Biochemist: The site on this DUF4174 domain-containing protein from Flavobacteriia mixes exposed hydrophobic side chains with lysines and carboxylates. How does an antibody Fv cover the greasy parts while accommodating both kinds of charge?

The target: MRLLFFIVLVCNQVLFGQTMENHLWKNRVLLIFTEDKNSADYQQQISLLEKENNELKDRKLVVYSFTKTDFLFNFESTWRNSSELFTKFNPKKANFKIWLIGLDGGIKLAQTTNLSTEKLFAIIDGMPMRKREMSTKNN

The starting Fv: VH: QVQLVQSGAEVKKPGASVKVSCKAFGYTDTGYTTHWVRQAPGQGLEWVGWILLNDGETNYAQKFQGRVTMTRDTSISTAYMELSRLRSDDTAVYYCARYGEGGTRRSIWGQGTMVTVSS VL: DIQMTQSPSSVSASVGDRVTIACRASESVYKFLNWYQQRPGKAPQLLIYAASRLASGVPSRFSGSGSGTDFTLTINSLQPEDFATYYCQQSFGLTATFGGGTKLEIK

Here is the predicted structure of the unmutated complex.
């Protein structure tokens, strides 16, 4: 029983890292780091994004929310245990931090304030691969 | 199509600072990171850090923390790297580079800037 | 910072040979691993990205493999233009550190 719990915990930590690599060349990734799930900044950010879910999907964007101890994929209801990425992507320990990761795994945006969907979409729509996606759909 | 053009060679004395510029030409997108990489004569590549042009966010290699400052001027599509308290072992070619520019099928490098530190 | 170790530091080989270069990361970088080719007096050029994907215009005799901490660049049927120095680079997270390089000399 105790060995099985240890194995499951270790596998969850490793699986999250593998999940991030699986997005390479498939999804753009928005990483949201918050010290408090109930903070005004975090709740407002999720509200802004959730209202535009179809526009996020059209841009192949997935959203991950992190605390020190857990994470949430997109707008699901269940948080999962993980601390792997919080320390790596919030080394300055900001109360609220956003990173945008492109298809290539490169950092495209970083800020400590709410990100409007207007700014988010303008940045993504300026990317060469996004312009190709839009051009292909219109042709 | 896209080019990175760097400022010219510099000769500095130990203890001085140097500021290298990297201007981008032919750009049509706004969301990307400019990396700085150096290479001492006969040596390997060494990552110095990056700056994100949109926000000015930076991250520096631990070795350069406290001596390097990266800035940008988005109105002229230019990134800067300043290295202070120069030592003779800072003698190197300094490159600016971009990879993963919305489709990482190639990297784009500046021509390099030779910085020579001698007494 | 994530440290990258390359081996060997140099290798001599003949045209037509198969050459393998190894790269090891101090912690997992998953598949966020690039390979660069640098000819004397030139800036580096991207060769392989995402551990195994060929950059634009790179001949199919180049291949990359690995994930996590251990990675390999393979050159099949070595050509005279392949003499250069090769670097691995991790791009996981907030850093982008290089390996020490491998100089390939053609006999």
């Amino acid at each position: 029983m105790r060995l099985l719990f240890f194995i499951v915990l270790v596998c969850n930590q490793v699986l999250f890292g593998q999940t991030m690599e699986n997005h390479l060349w498939k999804n753009r990734v928005l990483l949201i780091f918050t010290e408090d799930k109930n903070s005004a900044d975090y709740q407002q950010q999720i509200s802004l994004l959730e209202k535009e879910n179809n526009e996020l999907k059209d841009r192949k964007l997935v959203v991950y929310s992190f605390t020190k101890t857990d994470f949430l994929f997109n707008f699901e209801s269940t948080w999962r245990n993980s601390s792997e990425l919080f320390t790596k992507f919030n080394p300055k320990k900001a109360n609220f931090k956003i990173w945008l990761i492109g298809l290539d795994g490169g950092i495209k945006l970083a800020q400590t304030t709410n990100l409007s969907t207007e700014k988010l979409f303008a940045i993504i729509d300026g990317m060469p691969m996004r312009k190709r996606e839009m051009s292909t759909k219109n042709n | 199509q896209v080019q990175l053009v760097q400022s010219g060679a510099e000769v500095k004395k130990p203890g001085a600072s140097v500021k290298v510029s990297c201007k981008a030409f032919g750009y049509t997108d706004t969301g990307y990171t400019t990396h700085w990489v150096r290479q001492a004569p006969g040596q390997g590549l060494e990552w110095v850090g990056w700056i994100l042009l949109n926000d000015g966010e930076t991250n520096y290699a631990q070795k350069f923390q406290g001596r390097v400052t990266m800035t940008r001027d988005t109105s002229i599509s230019t990134a800067y790297m300043e290295l202070s308290r120069l030592r003779s072992d800072d003698t190197a070619v300094y490159y600016c580079a971009r990879y993963g520019e919305g489709g990482t099928r190639r990297s784009i490098w500046g021509q390099g800037t030779m910085v020579t530190v001698s007494s | 910072d994530i440290q990258m170790t390359q081996s060997p530091s140099s290798v001599s080989a003949s045209v037509g040979d198969r050459v393998t270069i190894a790269c090891r990361a101090s912690e997992s970088v998953y598949k966020f691993l690039n390979w660069y080719q640098q000819r004397p007096g030139k800036a580096p050029q991207l060769l392989i990205y995402a551990a195994s994907r060929l950059a634009s215009g790179v001949p199919s005799r180049f291949s990359g493999s690995g994930s996590g901490t251990d990675f390999t660049l393979t050159i099949n049927s070595l050509q005279p233009e392949d003499f250069a120095t090769y670097y691995c680079q991790q791009s996981f997270g907030l850093t982008a550190t290089f390996g020490g390089g491998t100089k390939l000399e053609i006999k």

Structural biologist: The interfaces are generated by modelling, and the effects on binding are predicted from them, so neither is measured. Numbering runs sequentially along each chain, without an antibody scheme. Residues marked heavy or light are the binder's; all others are the target's.

Biochemist: Take heavy W50->L / heavy R105->T / light G93->A. The CDR-H2 tryptophan rests on W99 and I107, the CDR-H3 arginine has no steady partner, and the CDR-L3 glycine grazes F89 and I107. How would this variant change the interaction?

Structural biologist: It is predicted to weaken it greatly, and no reliable pose emerges. Losing aromatic cover over W99 and I107 is a plausible cause, but the three changes cannot be separated. The starting design remains the incumbent, our best so far.

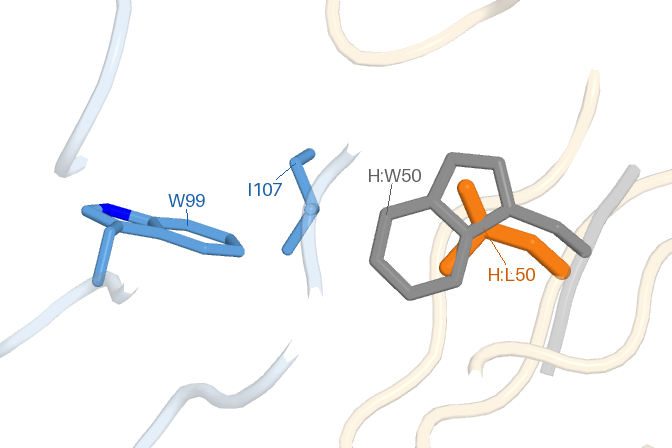
Heavy W50->L beside target W99 and I107, with the old side chain gray, the new one orange and target residues blue. Only one of the repeated predictions is pictured each time, with dashes for its possible hydrogen bonds; the text counts only contacts that most of the models share.

Biochemist: Light Y30 in CDR-L1 lies against G17, Q18 and E21 and hydrogen-bonds to E84. With light Y30->T, does the binder become less sticky?

Structural biologist: Yes, less sticky in the prediction. Threonine reaches only G17, and light F32 loses contact with L24. It seems too short to span the helix and reach E84, so tyrosine stays.

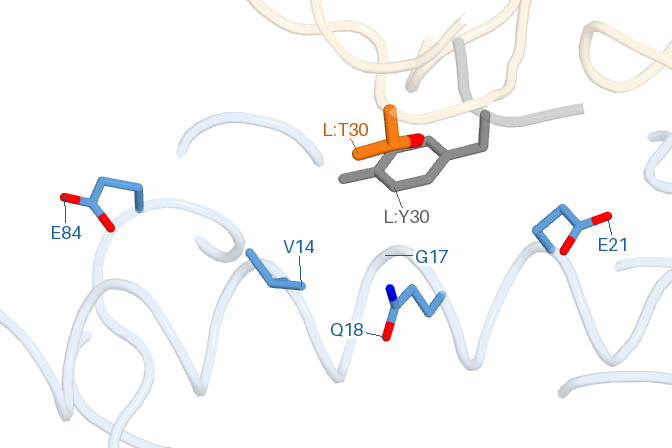
Light Y30->T with target G17, Q18, E21 and E84.

Biochemist: Heavy G103 in CDR-H3 only brushes M129. Characterise the effect of heavy G103->P.

Structural biologist: Favourable: predicted binding improves. Proline settles against M129 and R132, while heavy Y32 gains contact with K108 and heavy D55 with L109. Its ring probably adds nonpolar surface against the helix and restrains the loop. This becomes the incumbent.

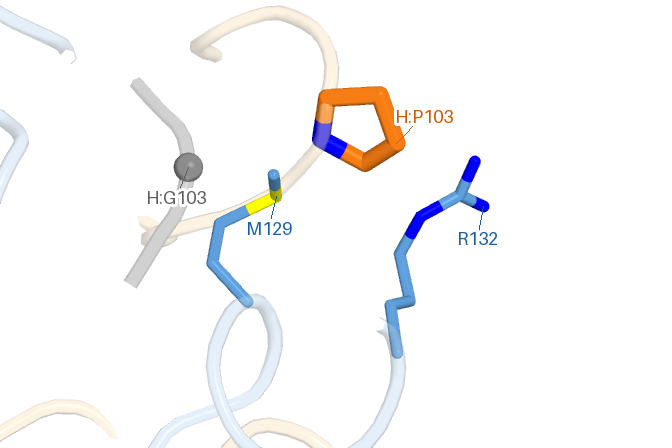
Heavy G103->P near target M129 and R132, with the old binder laid onto the new pose.

Biochemist: Next door, heavy G102 skims W25 and M129. Gain, loss or no change from heavy G102->Y?

Structural biologist: Essentially no change in computed binding. Tyrosine meets P128, but heavy E101 comes away from D104, perhaps cancelling the benefit. The incumbent stands.

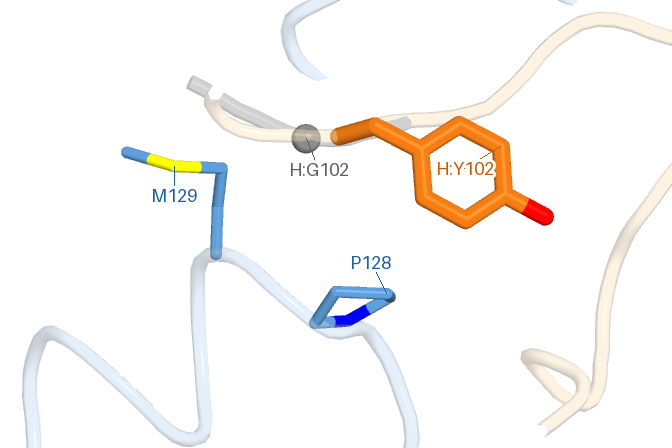
Heavy G102->Y beside target P128 and M129.

Biochemist: In the incumbent, heavy D29 of CDR-H1 leans on P128. Heavy D29->S: keep or toss, binding-wise?

Structural biologist: Either, since predicted binding is about the same, so the aspartate stays. Serine finds no lasting partner, heavy Y32 leaves K108, and heavy P103 leaves M129. The contacts don't explain why those losses cost so little.

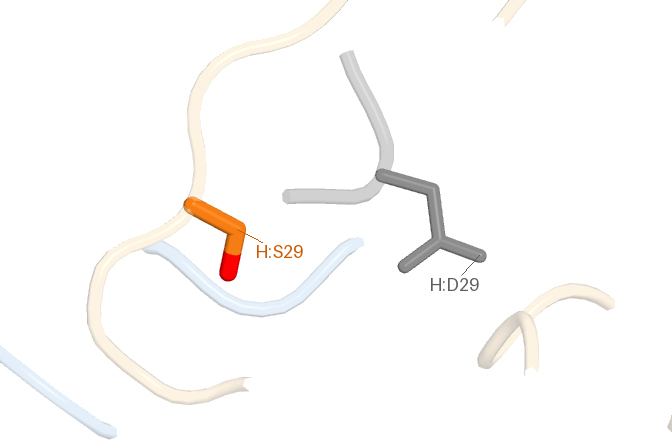
Heavy D29->S, with the old binder laid onto the new pose and no target residue close enough to draw.

Biochemist: Light Y49, a framework residue, sits against W25. How would light Y49->P change the interaction?

Structural biologist: It likely wouldn't, according to the prediction. Proline makes no stable contact, and heavy Y32 slips off K108. I infer that this tyrosine's contact with W25 contributes little. The change is not carried forward.

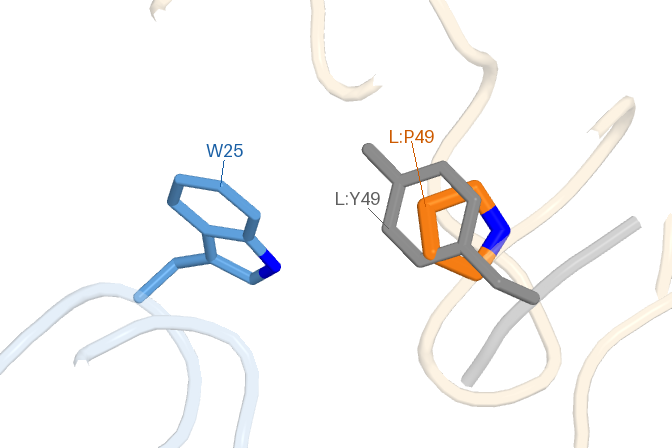
Light Y49->P with target W25.

Biochemist: Back to heavy G102 and its glancing contact with W25 and M129. Does heavy G102->D make the binder less sticky?

Structural biologist: No, it is predicted to become stickier, and the change joins the incumbent. Aspartate itself only grazes W25 and P128, but its surroundings shift. The heavy G31 backbone hydrogen-bonds to K108, heavy Y32 moves from K108 to P128, and heavy D29 leaves P128. Heavy E101 trades D104 for R28. The benefit may be indirect, through loop shape or added negative charge near a site with several basic residues.

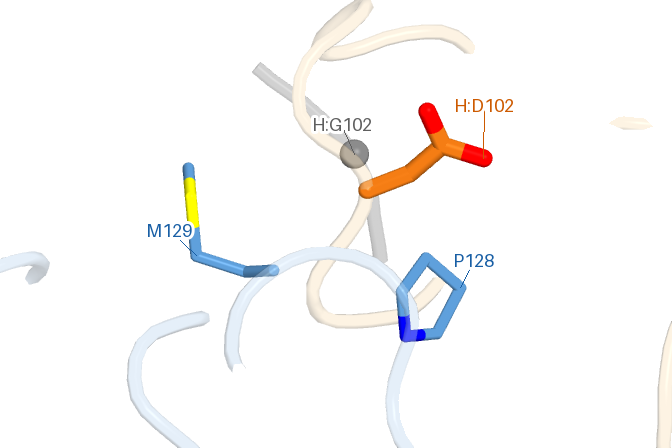
Heavy G102->D near target P128 and M129.

Biochemist: Heavy E57 in CDR-H2 forms a salt bridge with K97 and touches A110. Light Y30 still engages G17, Q18, E21 and E84, and light G93 skims F89 and I107. Characterise heavy E57->L / light Y30->R / light G93->R.

Structural biologist: Strongly unfavourable: predicted binding suffers badly, with no dependable pose to inspect. Removing the salt bridge, replacing the tyrosine or crowding the glycine's space could each contribute. None of these changes is kept.

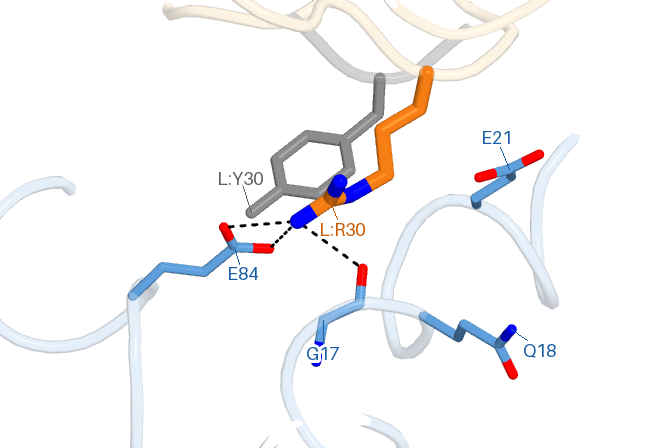
Light Y30->R with target G17, Q18, E21 and E84.

Biochemist: Now heavy E57->T / heavy P103->L / light F92->G. The glutamate has those same partners, the proline contacts P128, M129 and R132, and the CDR-L3 phenylalanine lies against G17 and K88. Gain, loss or no change?

Structural biologist: A large predicted loss, so the incumbent holds. Again the binder cannot be placed with confidence. A charge pair, a loop restraint and an aromatic contact are removed together, and I can't say which matters most.

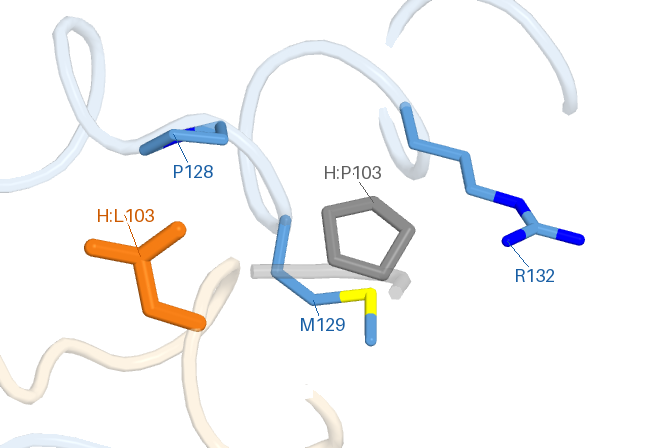
Heavy P103->L near target P128, M129 and R132, with the variant laid onto the earlier design's pose.

Biochemist: Heavy Y99 in CDR-H3 just reaches D104 and K108. Heavy Y99->R: keep or toss?

Structural biologist: Toss; modelled binding worsens. Arginine engages those residues no more closely. Heavy E57 gains W99, heavy E101 gains M129 and heavy P103 gains W25, but heavy G31 loses its hydrogen bond to K108, and heavy E101 leaves target R28 and G102. In this setting, the rearrangement apparently costs more than it returns.

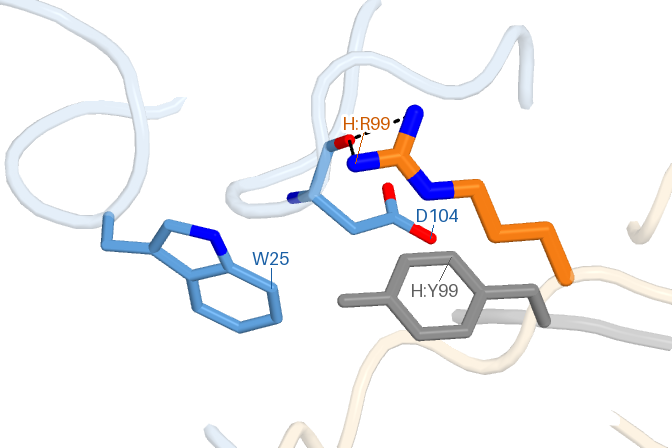
Heavy Y99->R with target W25 and D104.

Biochemist: Heavy T33 in CDR-H1 hydrogen-bonds to the backbone of I107. How would heavy T33->E change the interaction?

Structural biologist: It is expected to weaken it. Glutamate retains a bond to that backbone and lies against G106 and I107. Heavy Y32 regains K108, while heavy E101 and heavy R105 pick up D104. However, heavy G31 and heavy L52 both lose K108, and heavy E101 loses R28. A longer, charged side chain may be costly to bury beside I107, despite the added contacts. Threonine stays.

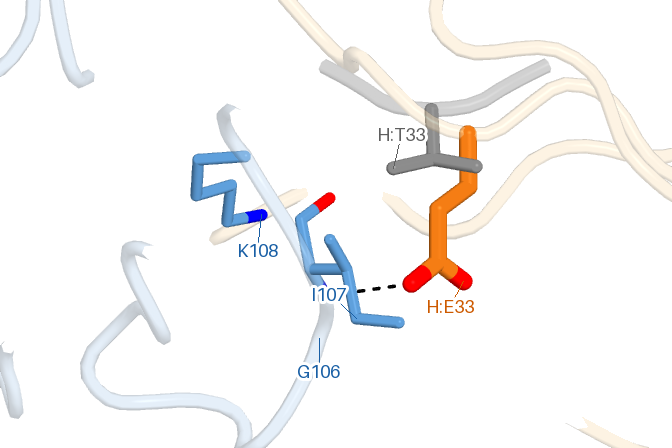
Heavy T33->E beside target G106, I107 and K108.

Biochemist: Consider heavy G31->A / heavy D55->S / heavy G100->V. The CDR-H1 glycine bonds to K108 through its backbone. The CDR-H2 aspartate touches L109 and bonds to the A110 backbone, and the CDR-H3 glycine brushes W25, D104 and K108. Is this variant less sticky?

Structural biologist: No, stickier by prediction, and all three changes enter the incumbent. Alanine rests on K108, serine only grazes A110, and valine has no consistent target contact. Heavy N54 now hydrogen-bonds to the K108 backbone, and heavy Y27 replaces heavy Y32 against P128. Heavy T33 exchanges its bond to I107 for packing, and heavy E101 leaves R28. The loops may fit the target's strand better, but no single change can take the credit.

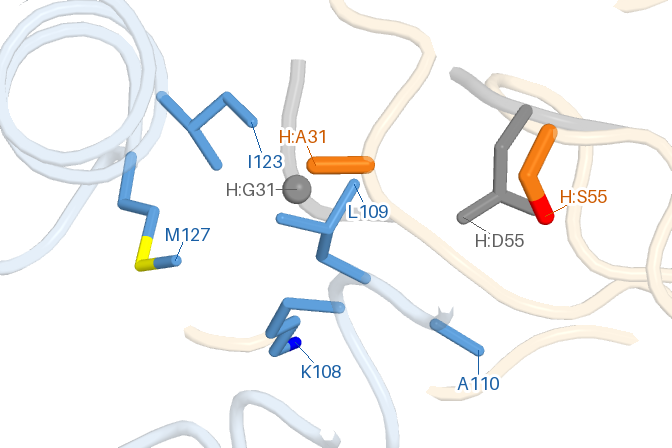
Heavy G31->A / heavy D55->S with target K108, L109, A110, I123 and M127.

Biochemist: In this incumbent, heavy Y99 skims only D104. Characterise heavy Y99->R on this background.

Structural biologist: Neutral: computed binding is about unaltered, and tyrosine stays. Arginine now lies against D104 and G106, while heavy E57 loses W99 and light Y30 loses Q18. Closer contact with the acidic D104 may offset those losses. The same change was unfavourable earlier, so its effect seems to depend on the surrounding loops.

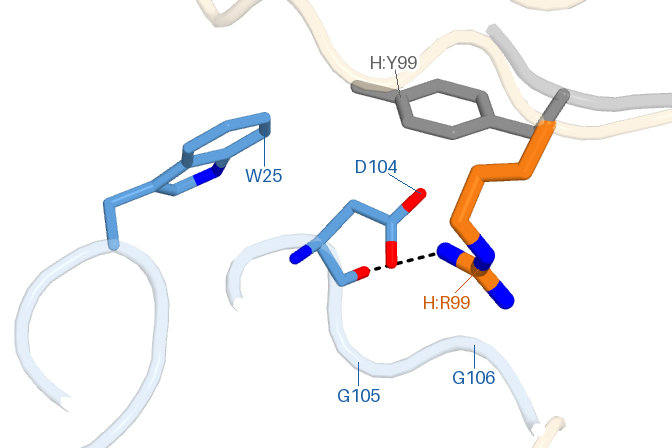
Heavy Y99->R with target W25, D104, G105 and G106.

Biochemist: Light F92 rests against K88. Gain, loss or no change from light F92->R?

Structural biologist: A predicted loss. Arginine puts positive charge close to K88, and light Y49 regaining W25 doesn't make up for it. An aromatic ring can lie along a lysine's hydrocarbon stem, whereas arginine probably repels its tip. Phenylalanine stays.

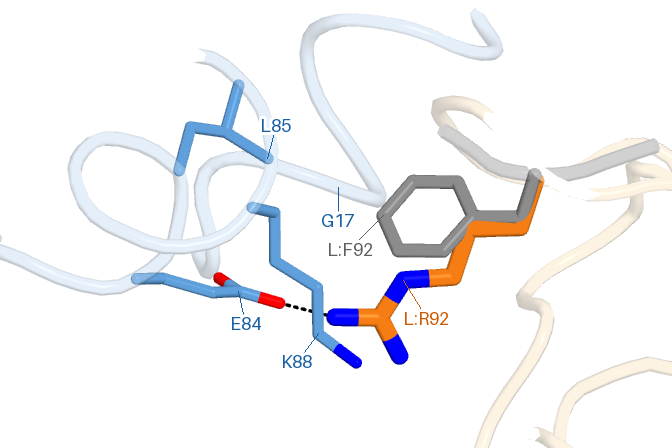
Light F92->R near target G17, E84, L85 and K88.

Biochemist: Which design comes out best overall?

Structural biologist: The one carrying heavy G31->A / heavy D55->S / heavy G100->V / heavy G102->D / heavy G103->P, with the light chain unchanged. Its predicted binding is far better than the starting design's, and its interface is modelled with confidence.

Its sequence: VH: QVQLVQSGAEVKKPGASVKVSCKAFGYTDTAYTTHWVRQAPGQGLEWVGWILLNSGETNYAQKFQGRVTMTRDTSISTAYMELSRLRSDDTAVYYCARYVEDPTRRSIWGQGTMVTVSS VL: DIQMTQSPSSVSASVGDRVTIACRASESVYKFLNWYQQRPGKAPQLLIYAASRLASGVPSRFSGSGSGTDFTLTINSLQPEDFATYYCQQSFGLTATFGGGTKLEIK

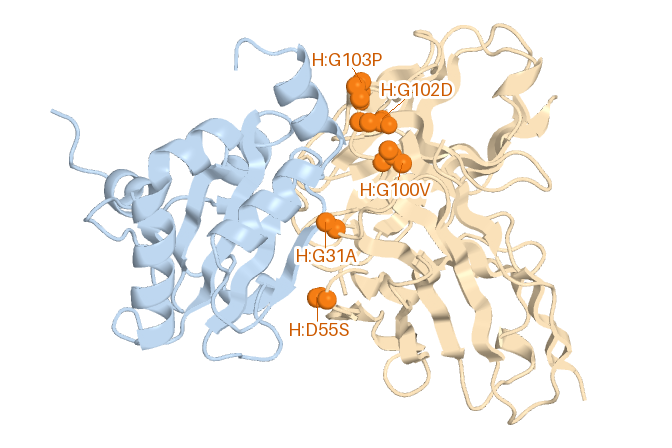
The whole final complex, with the target pale blue, the binder pale orange and side chains that differ from the start as orange spheres.

Biochemist: So what does this target want from a binder?

Structural biologist: The predictions favour hydrophobic cover flanked by matched charges. Heavy W50 covers W99 and I107, heavy L52 follows I107 through A110, and light L94 meets F89, P91 and W99. Glutamates pair with lysines: heavy E57 with K97, heavy E101 with K108, and light E27 with K88. Those roles come from modelled contacts, since no variant isolates them.

Single changes give firmer support for proline at heavy 103 against M129 and R132, aspartate at heavy 102, and compact threonine at heavy 33. They also favour aromatics at light 30 and light 92, with tyrosine reaching E84 and phenylalanine lying along K88. Heavy A31, heavy S55 and heavy V100 are supported only as a set.

The predictions argue against shortening light Y30, placing positive charge beside K88, pushing a carboxylate against I107, or replacing several interface residues at once when they include an aromatic anchor or a salt bridge. Arginine at heavy 99 is at best neutral for predicted binding.